# Shaping a minibinder against a bacterial acetyltransferase

The starting design is an 87-residue minibinder with a short strand, a loop and two helices, set against [ribosomal protein S18]-alanine N-acetyltransferase from Paracoccaceae. Every structure and outcome here is computed, and none rests on a binding measurement.

Target: MMQPGVHVSAVPGCFAMGRLVLDELEILTVACAVEAQRRGLARQVMLSLFEPSAVLGARSVFLEVAADNVPALGLYKSLEFEQVGRRSGYYQRRDGTKCDALILRKSLT

Starting binder: SNKLSGKFEYIHFGFGGMSKERMKEKIREMFRAMLKKIKNIKDEKIKKALEKAFSAFKEMLKDEVEEGGISKEEFDKVYEEVVKEVQ

Co-folded model of the target and the binder:
Amino acid sequence: MMQPGVHVSAVPGCFAMGRLVLDELEILTVACAVEAQRRGLARQVMLSLFEPSAVLGARSVFLEVAADNVPALGLYKSLEFEQVGRRSGYYQRRDGTKCDALILRKSLT
Amino acid sequence: SNKLSGKFEYIHFGFGGMSKERMKEKIREMFRAMLKKIKNIKDEKIKKALEKAFSAFKEMLKDEVEEGGISKEEFDKVYEEVVKEVQ
Repeated sequence: MMQPGVHVSAVPGCFAMGRLVLDELEILTVACAVEAQRRGLARQVMLSLFEPSAVLGARSVFLEVAADNVPALGLYKSLEFEQVGRRSGYYQRRDGTKCDALILRKSLT
Repeated sequence: SNKLSGKFEYIHFGFGGMSKERMKEKIREMFRAMLKKIKNIKDEKIKKALEKAFSAFKEMLKDEVEEGGISKEEFDKVYEEVVKEVQ
């Protein structure tokens, strides 16, 4: 049984971490090696977080991601996340440039 | 070798806008969760594969949080503390 707190879904080459609080699952990180991409493993680890969270009463998944993280944005779009917000200049890069954060959400119902 | 290429197709950290102290709390939480997960894996092949992926992830995370003011030395110290905690 999945409990409140941070949960890890993992397969060889790919993992995701989510935090379940009440009826929301927050995605904290996803990391999937290039060698694993041909097997749909990023989607697999994400779905393996969603399904048990939904059983425990989660109604939605949300996350914040840098607007310039094109690969992750593509993954989240394929999982039917939708943009619900934007925080201007939220990421400060070492070279002095700034990047917006996008807030994405997916219904689990 | 069985090492990862050191490249990730997808990598997402979610540390934007955090103070240094909140960032340290988040990386401790991530370390704790992953180390406990690895400890409870019984299949040695799966365990070793996850250890390798996490090691590569930590190297990238170290660079990411340095932008937020956590030195590489400080990062390593936080990791060592959690390792002892989970033992």

Binder K7, E9 and H12 form backbone hydrogen bonds with target V34, C32 and V30. The binder's helices cover target V6, V8, F15 and M17, while its E29 and E66 form salt bridges with target R19 and R94.

Residues belong to the binder unless assigned to the target. Each variant is built on and compared with the best design so far, the incumbent.

## Variant 1

The predicted consequence of E9→P, Y10→F and F57→Q is weakened binding. Proline has no amide hydrogen, and position 9 loses its backbone bond to target C32. F10 no longer reaches target A42, P71 or L75, while Q57 hydrogen-bonds to target T29 but leaves target A31. Disrupted strand pairing is a plausible cause.

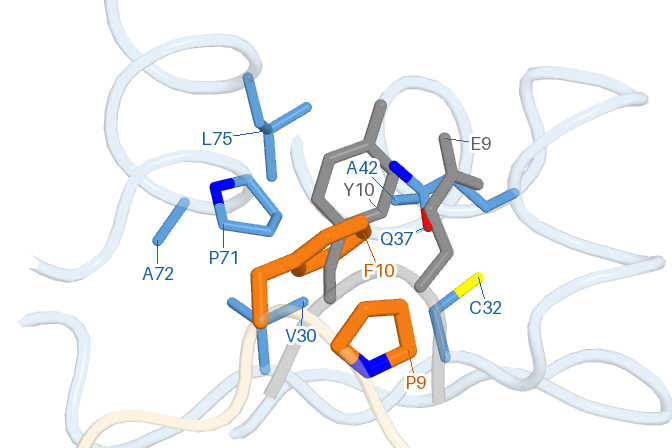
Y10→F and E9→P near target V30, C32 and P71, with old side chains gray, new ones orange and target residues blue. Here and below, any dashes link polar atoms that lie close in one sampled model; a bond that most other predictions lack is treated as absent in the text.

## Variant 2

For M34→L, F54→M and E66→Y, modelled binding worsens. L34, branched and shorter than methionine, keeps target F15 and M17 but loses target V8. Position 54 remains marginal, and Y66 gives up the salt bridge to target R94. Backbone bonds from Y10 and H12 also disappear, so the cost cannot be assigned to one mutation.

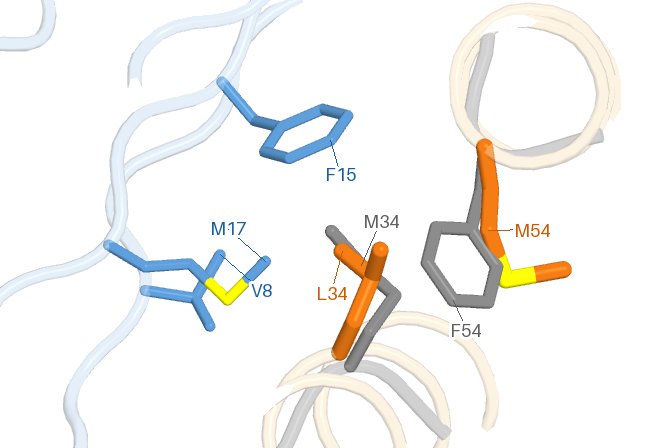
M34→L and F54→M beside target V8, F15 and M17.

## Variant 3

With F8→P, K37→R and L50→R, predicted engagement of the target wanes sharply, and no reliable pose emerges. In the incumbent, F8 lies along target A31, C32 and A33, K37 meets target V8, and L50 covers target A10 and F15. Proline may break the strand, and arginine at 50 probably suits its nonpolar surroundings poorly.

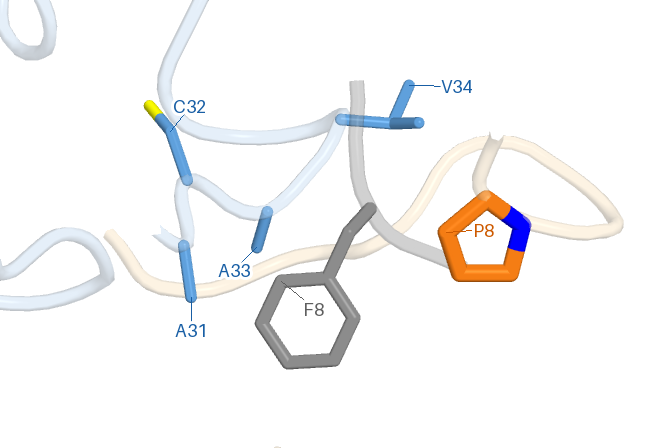
F8→P beside target A31 to V34, with the variant laid onto the earlier design's pose.

## Variant 4

If you make F8→L, Y10→T and K26→Y, predicted binding goes up. L8 retains target A31 and C32. The small T10 abandons tyrosine's contacts, but neighboring I11 now packs against target V30 and C32 and bonds to the target V30 backbone, suggesting that the loop has room to settle. Y26 extends lysine's contact with target L28 to target R19 and E26, hydrogen-bonding to the latter. This variant becomes the incumbent.

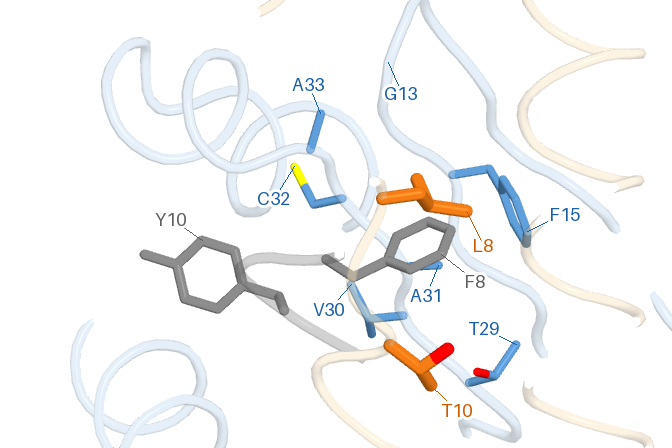
Y10→T and F8→L near target T29 to A33, with the old binder laid onto the new pose.

## Variant 5

Our model suggests that F13→L, E29→R, M34→L and E67→Q greatly hinder recognition of the target, leaving the pose uncertain. F13 makes only glancing contact in the incumbent, but E29 and E67 pair with target R19 and R94. Reversing the first charge may cause repulsion, neutralizing the second removes a salt bridge, and L34 may again fall short of target V8.

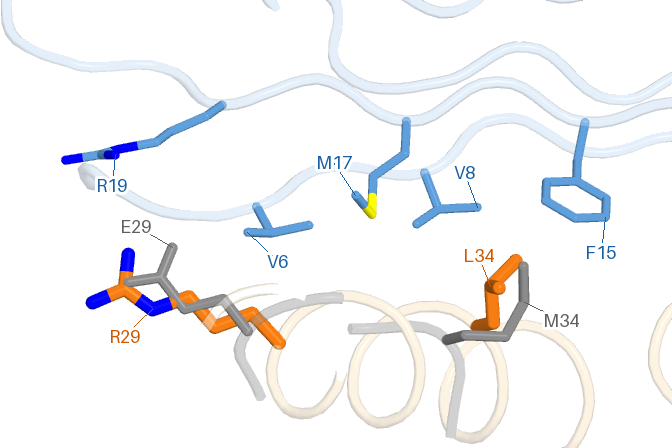
M34→L and E29→R near target V8, F15, M17 and R19.

## Variant 6

The computed consequence of E9→A, M34→I, K37→R and F57→T is much weaker binding, with no dependable pose. E9 rests on target V34 in the incumbent, K37 on target V8, and both M34 and F57 on target F15. The shorter, β-branched isoleucine and threonine may cover that surface poorly and destabilize their helices.

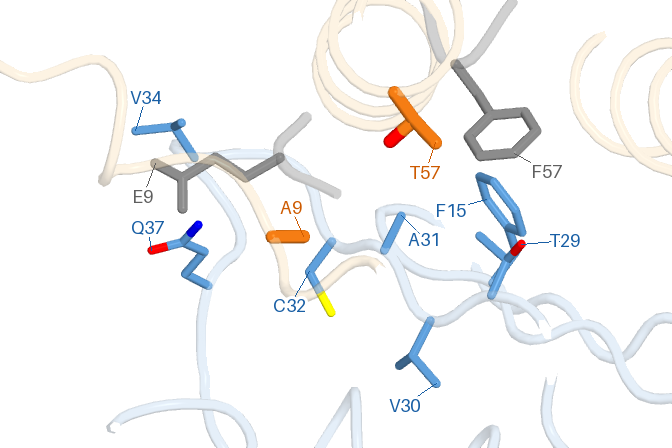
E9→A and F57→T near target F15, T29, C32 and V34.

## Variant 7

When the mutations are G14→P, Y26→R and E29→H, predicted binding worsens. P14 loses glycine's backbone bond to target L28. R26 brings positive charge close to target R19 just as H29 gives up the salt bridge to it, probably an unfavorable combination.

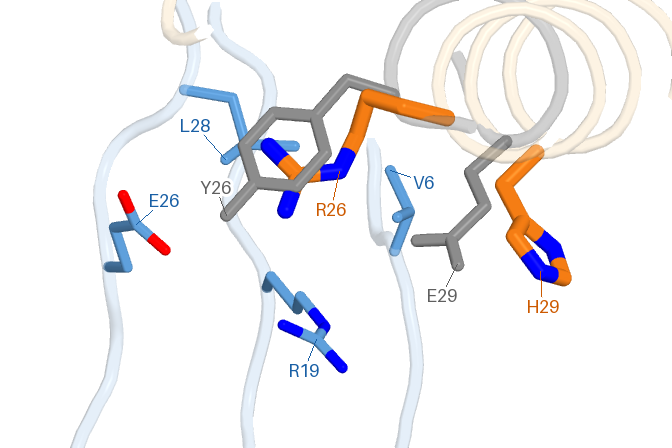
Y26→R and E29→H beside target V6, R19, E26 and L28.

## Variant 8

Modelled engagement by the Y26→R, A53→L, F57→Y variant intensifies. R26 again approaches target R19, but now forms a salt bridge with target E26, and E29 is still present. L53 extends alanine's contact with target F15 to target G13 and C14. Y57 keeps the aromatic packing, adds target A31 and hydrogen-bonds to target T29. Fuller coverage around target F15 may explain the gain, and all three mutations pass into the new incumbent.

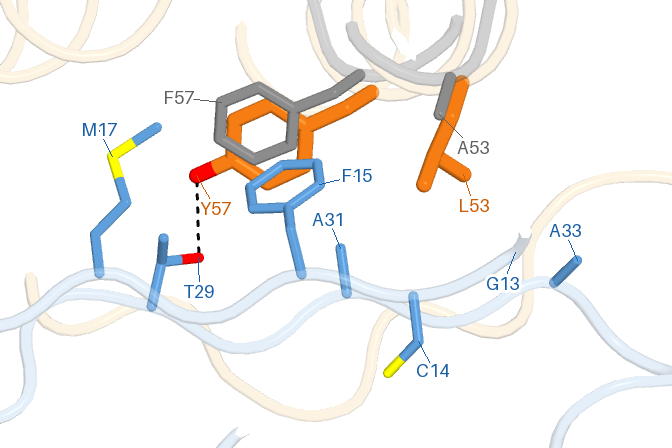
F57→Y and A53→L beside target G13, C14, F15, T29 and A31.

## Variant 9

If you make E29→S, K37→Y and E67→K, expected binding stays about level. The salt bridges to target R19 and R94 vanish, and K67 faces a like charge, while Y37 spreads from target V8 onto A10. Either the added packing compensates or these bridges contribute little here. The incumbent stays.

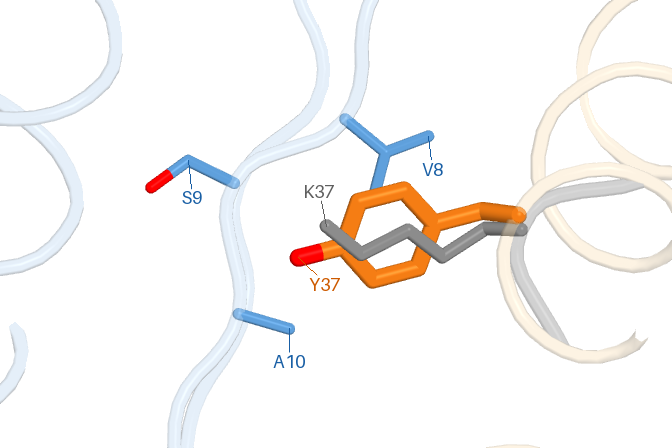
K37→Y beside target V8, S9 and A10.

## Variant 10

Our model suggests that L8→I, E9→P, K37→R and F54→Y strongly hinder recognition. I8 leaves target A33, and P9 again loses the backbone bond to target C32. R37 adds a hydrogen bond to the target V8 backbone, and Y54 stays on target F15, so the strand is the likelier source of trouble.

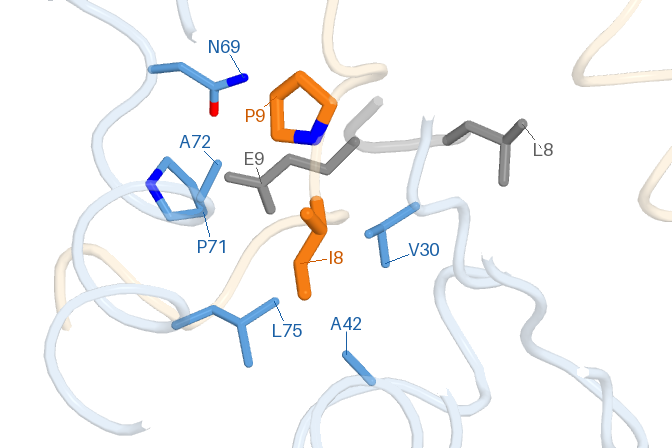
E9→P and L8→I near target V30, N69 and P71, with the old binder laid onto the new pose.

## Variant 11

The predicted consequence of E9→D, G16→F and E67→R is roughly preserved binding. Unlike proline, D9 keeps the backbone bond to target C32. F16 adds packing against target Y90 and Y91, whereas R67 replaces the salt bridge to target R94 with a like-charge approach. These effects may offset each other, and none of the mutations is retained.

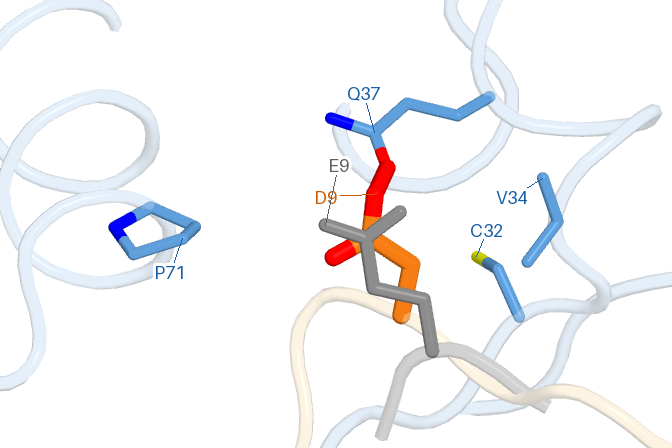
E9→D beside target C32, V34 and Q37.

## Variant 12

With I11→G, H12→N, I46→K and K52→E, computed binding roughly holds. N12 loses histidine's contacts with target V30, L63, E64, V65 and Y76, but G11 gains a backbone bond to target V30, and T10 gains one to target N69. Positions 46 and 52 contribute little contact before or after. The loop seems able to rearrange its bonding, and the incumbent stands.

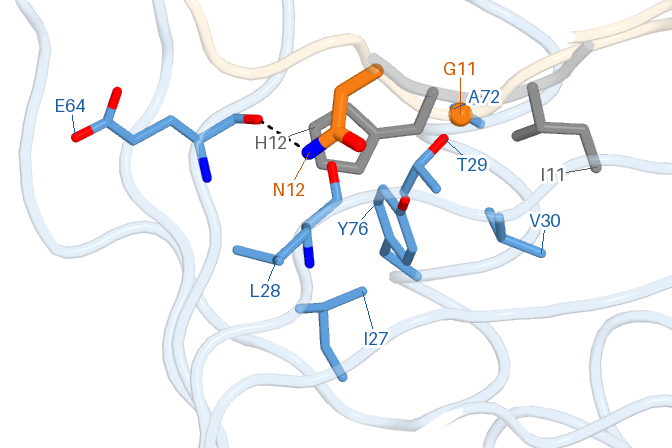
H12→N and I11→G near target T29, V30, E64 and Y76.

## Variant 13

Predicted engagement by the R26→K, Y57→E, E67→Y variant falls steeply. K26 keeps the salt bridge to target E26 but leaves target L28, and Y67 moves from target R94 to Q92. E57 still hydrogen-bonds to target T29 but packs less widely, suggesting that this bond cannot substitute for the ring. The pose also shifts, and H12 loses its backbone bonds to target T29 and V30.

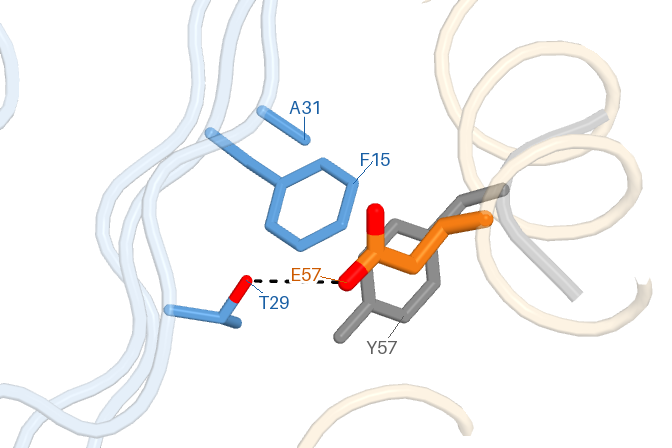
Y57→E beside target F15, T29 and A31.

## Variant 14

If you make S5→K, G6→V, K7→R and E9→L, modelled binding goes up. The strand slides by two residues, so that K5, R7 and L9 pair with the backbones of target V34, C32 and V30. Positions 5 and 6 previously had no steady contact, and V6 now rests on target A31. L9 packs against target V30 and A72, a nonpolar site that should suit leucine better than glutamate. H12 releases target T29 and V30, but the new register appears to repay the loss. This variant takes over as incumbent.

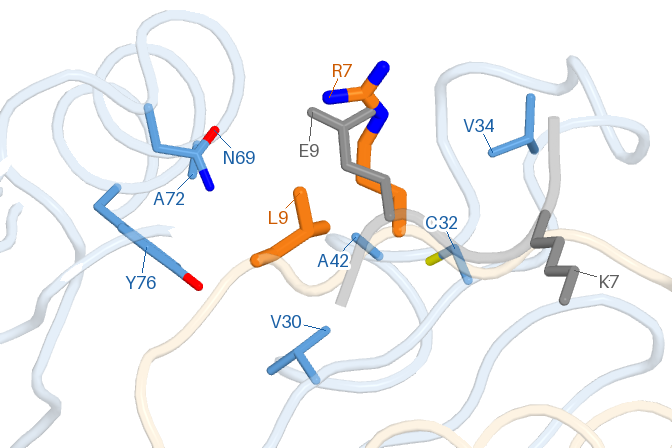
E9→L and K7→R near target V30, C32, A72 and Y76, with the old binder laid onto the new pose.

## Variant 15

Our model suggests that L8→D, F13→Y and L50→W severely hinder recognition. D8 gains a hydrogen bond to target T29 but loses target A31 and N69. F13 lies against target E26, L28, F62, L63 and E64, whereas Y13 only grazes target E26, perhaps because its hydroxyl does not fit. The bulkier W50 keeps target A10 but loses target F15.

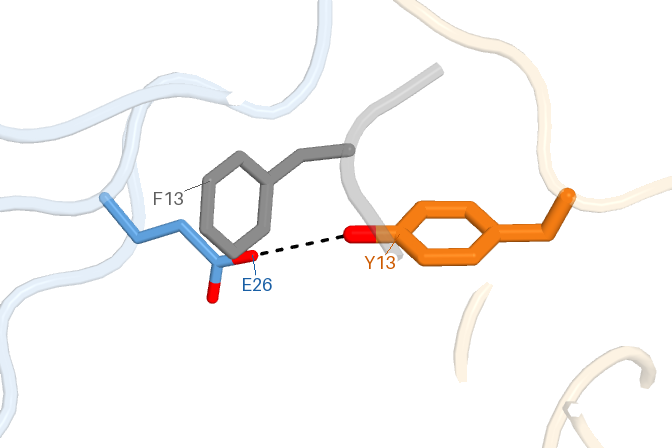
F13→Y beside target E26, with the old binder laid onto the new pose.

## Variant 16

The expected consequence of L8→R, G16→E, R26→L and L53→M is greatly weakened binding. R8 and E16 lose their backbone bonds to target N69 and Y90, L26 scarcely reaches target R19 and L28, and I11 loses its backbone bond to target E64. M53 still covers target G13, C14 and F15, so the damage probably lies elsewhere.

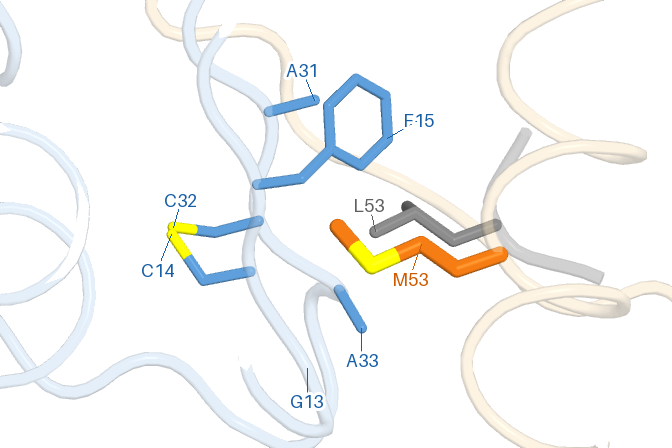
L53→M beside target G13, C14, F15 and A31.

## What the target asks of a binder

Variant 14 is the best overall, with a confidently modelled interface and far better predicted binding than the start. It carries S5→K, G6→V, K7→R, F8→L, E9→L, Y10→T, K26→R, A53→L and F57→Y.

Final binder: SNKLKVRLLTIHFGFGGMSKERMKERIREMFRAMLKKIKNIKDEKIKKALEKLFSAYKEMLKDEVEEGGISKEEFDKVYEEVVKEVQ

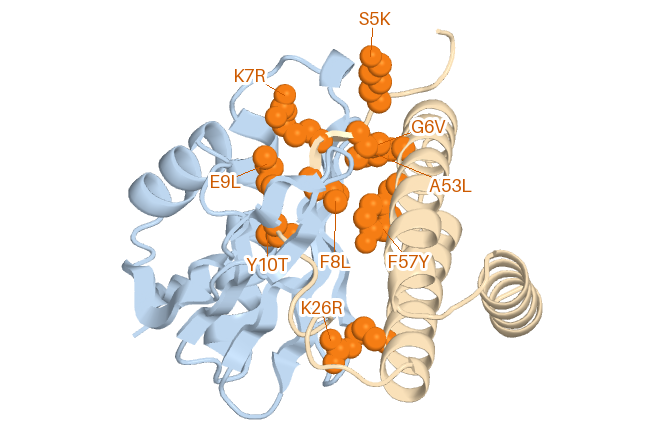
The final complex, with the target pale blue, the binder pale orange and side chains that differ from the start as orange spheres.

Because mutations came in groups, individual preferences are inferences. The predictions favor backbone pairing from binder positions 5, 7 and 9 to target V34, C32 and V30, with aliphatic side chains at 6, 8 and 9. Beyond a small T10, they favor I11 against target E64 to A66, Y90 and Y91, and F13 against target L28 and F62.

On the helices, they favor nonpolar cover for target F15 and M17 from M30, M34, L50, L53, F54 and the ring of Y57. R26 and E29 sit beside target R19, although the salt bridges from E29 and E67 appear replaceable.

The predictions argue against proline in the pairing segment, charged residues at 8 or 50, and shorter side chains at 34 or 57.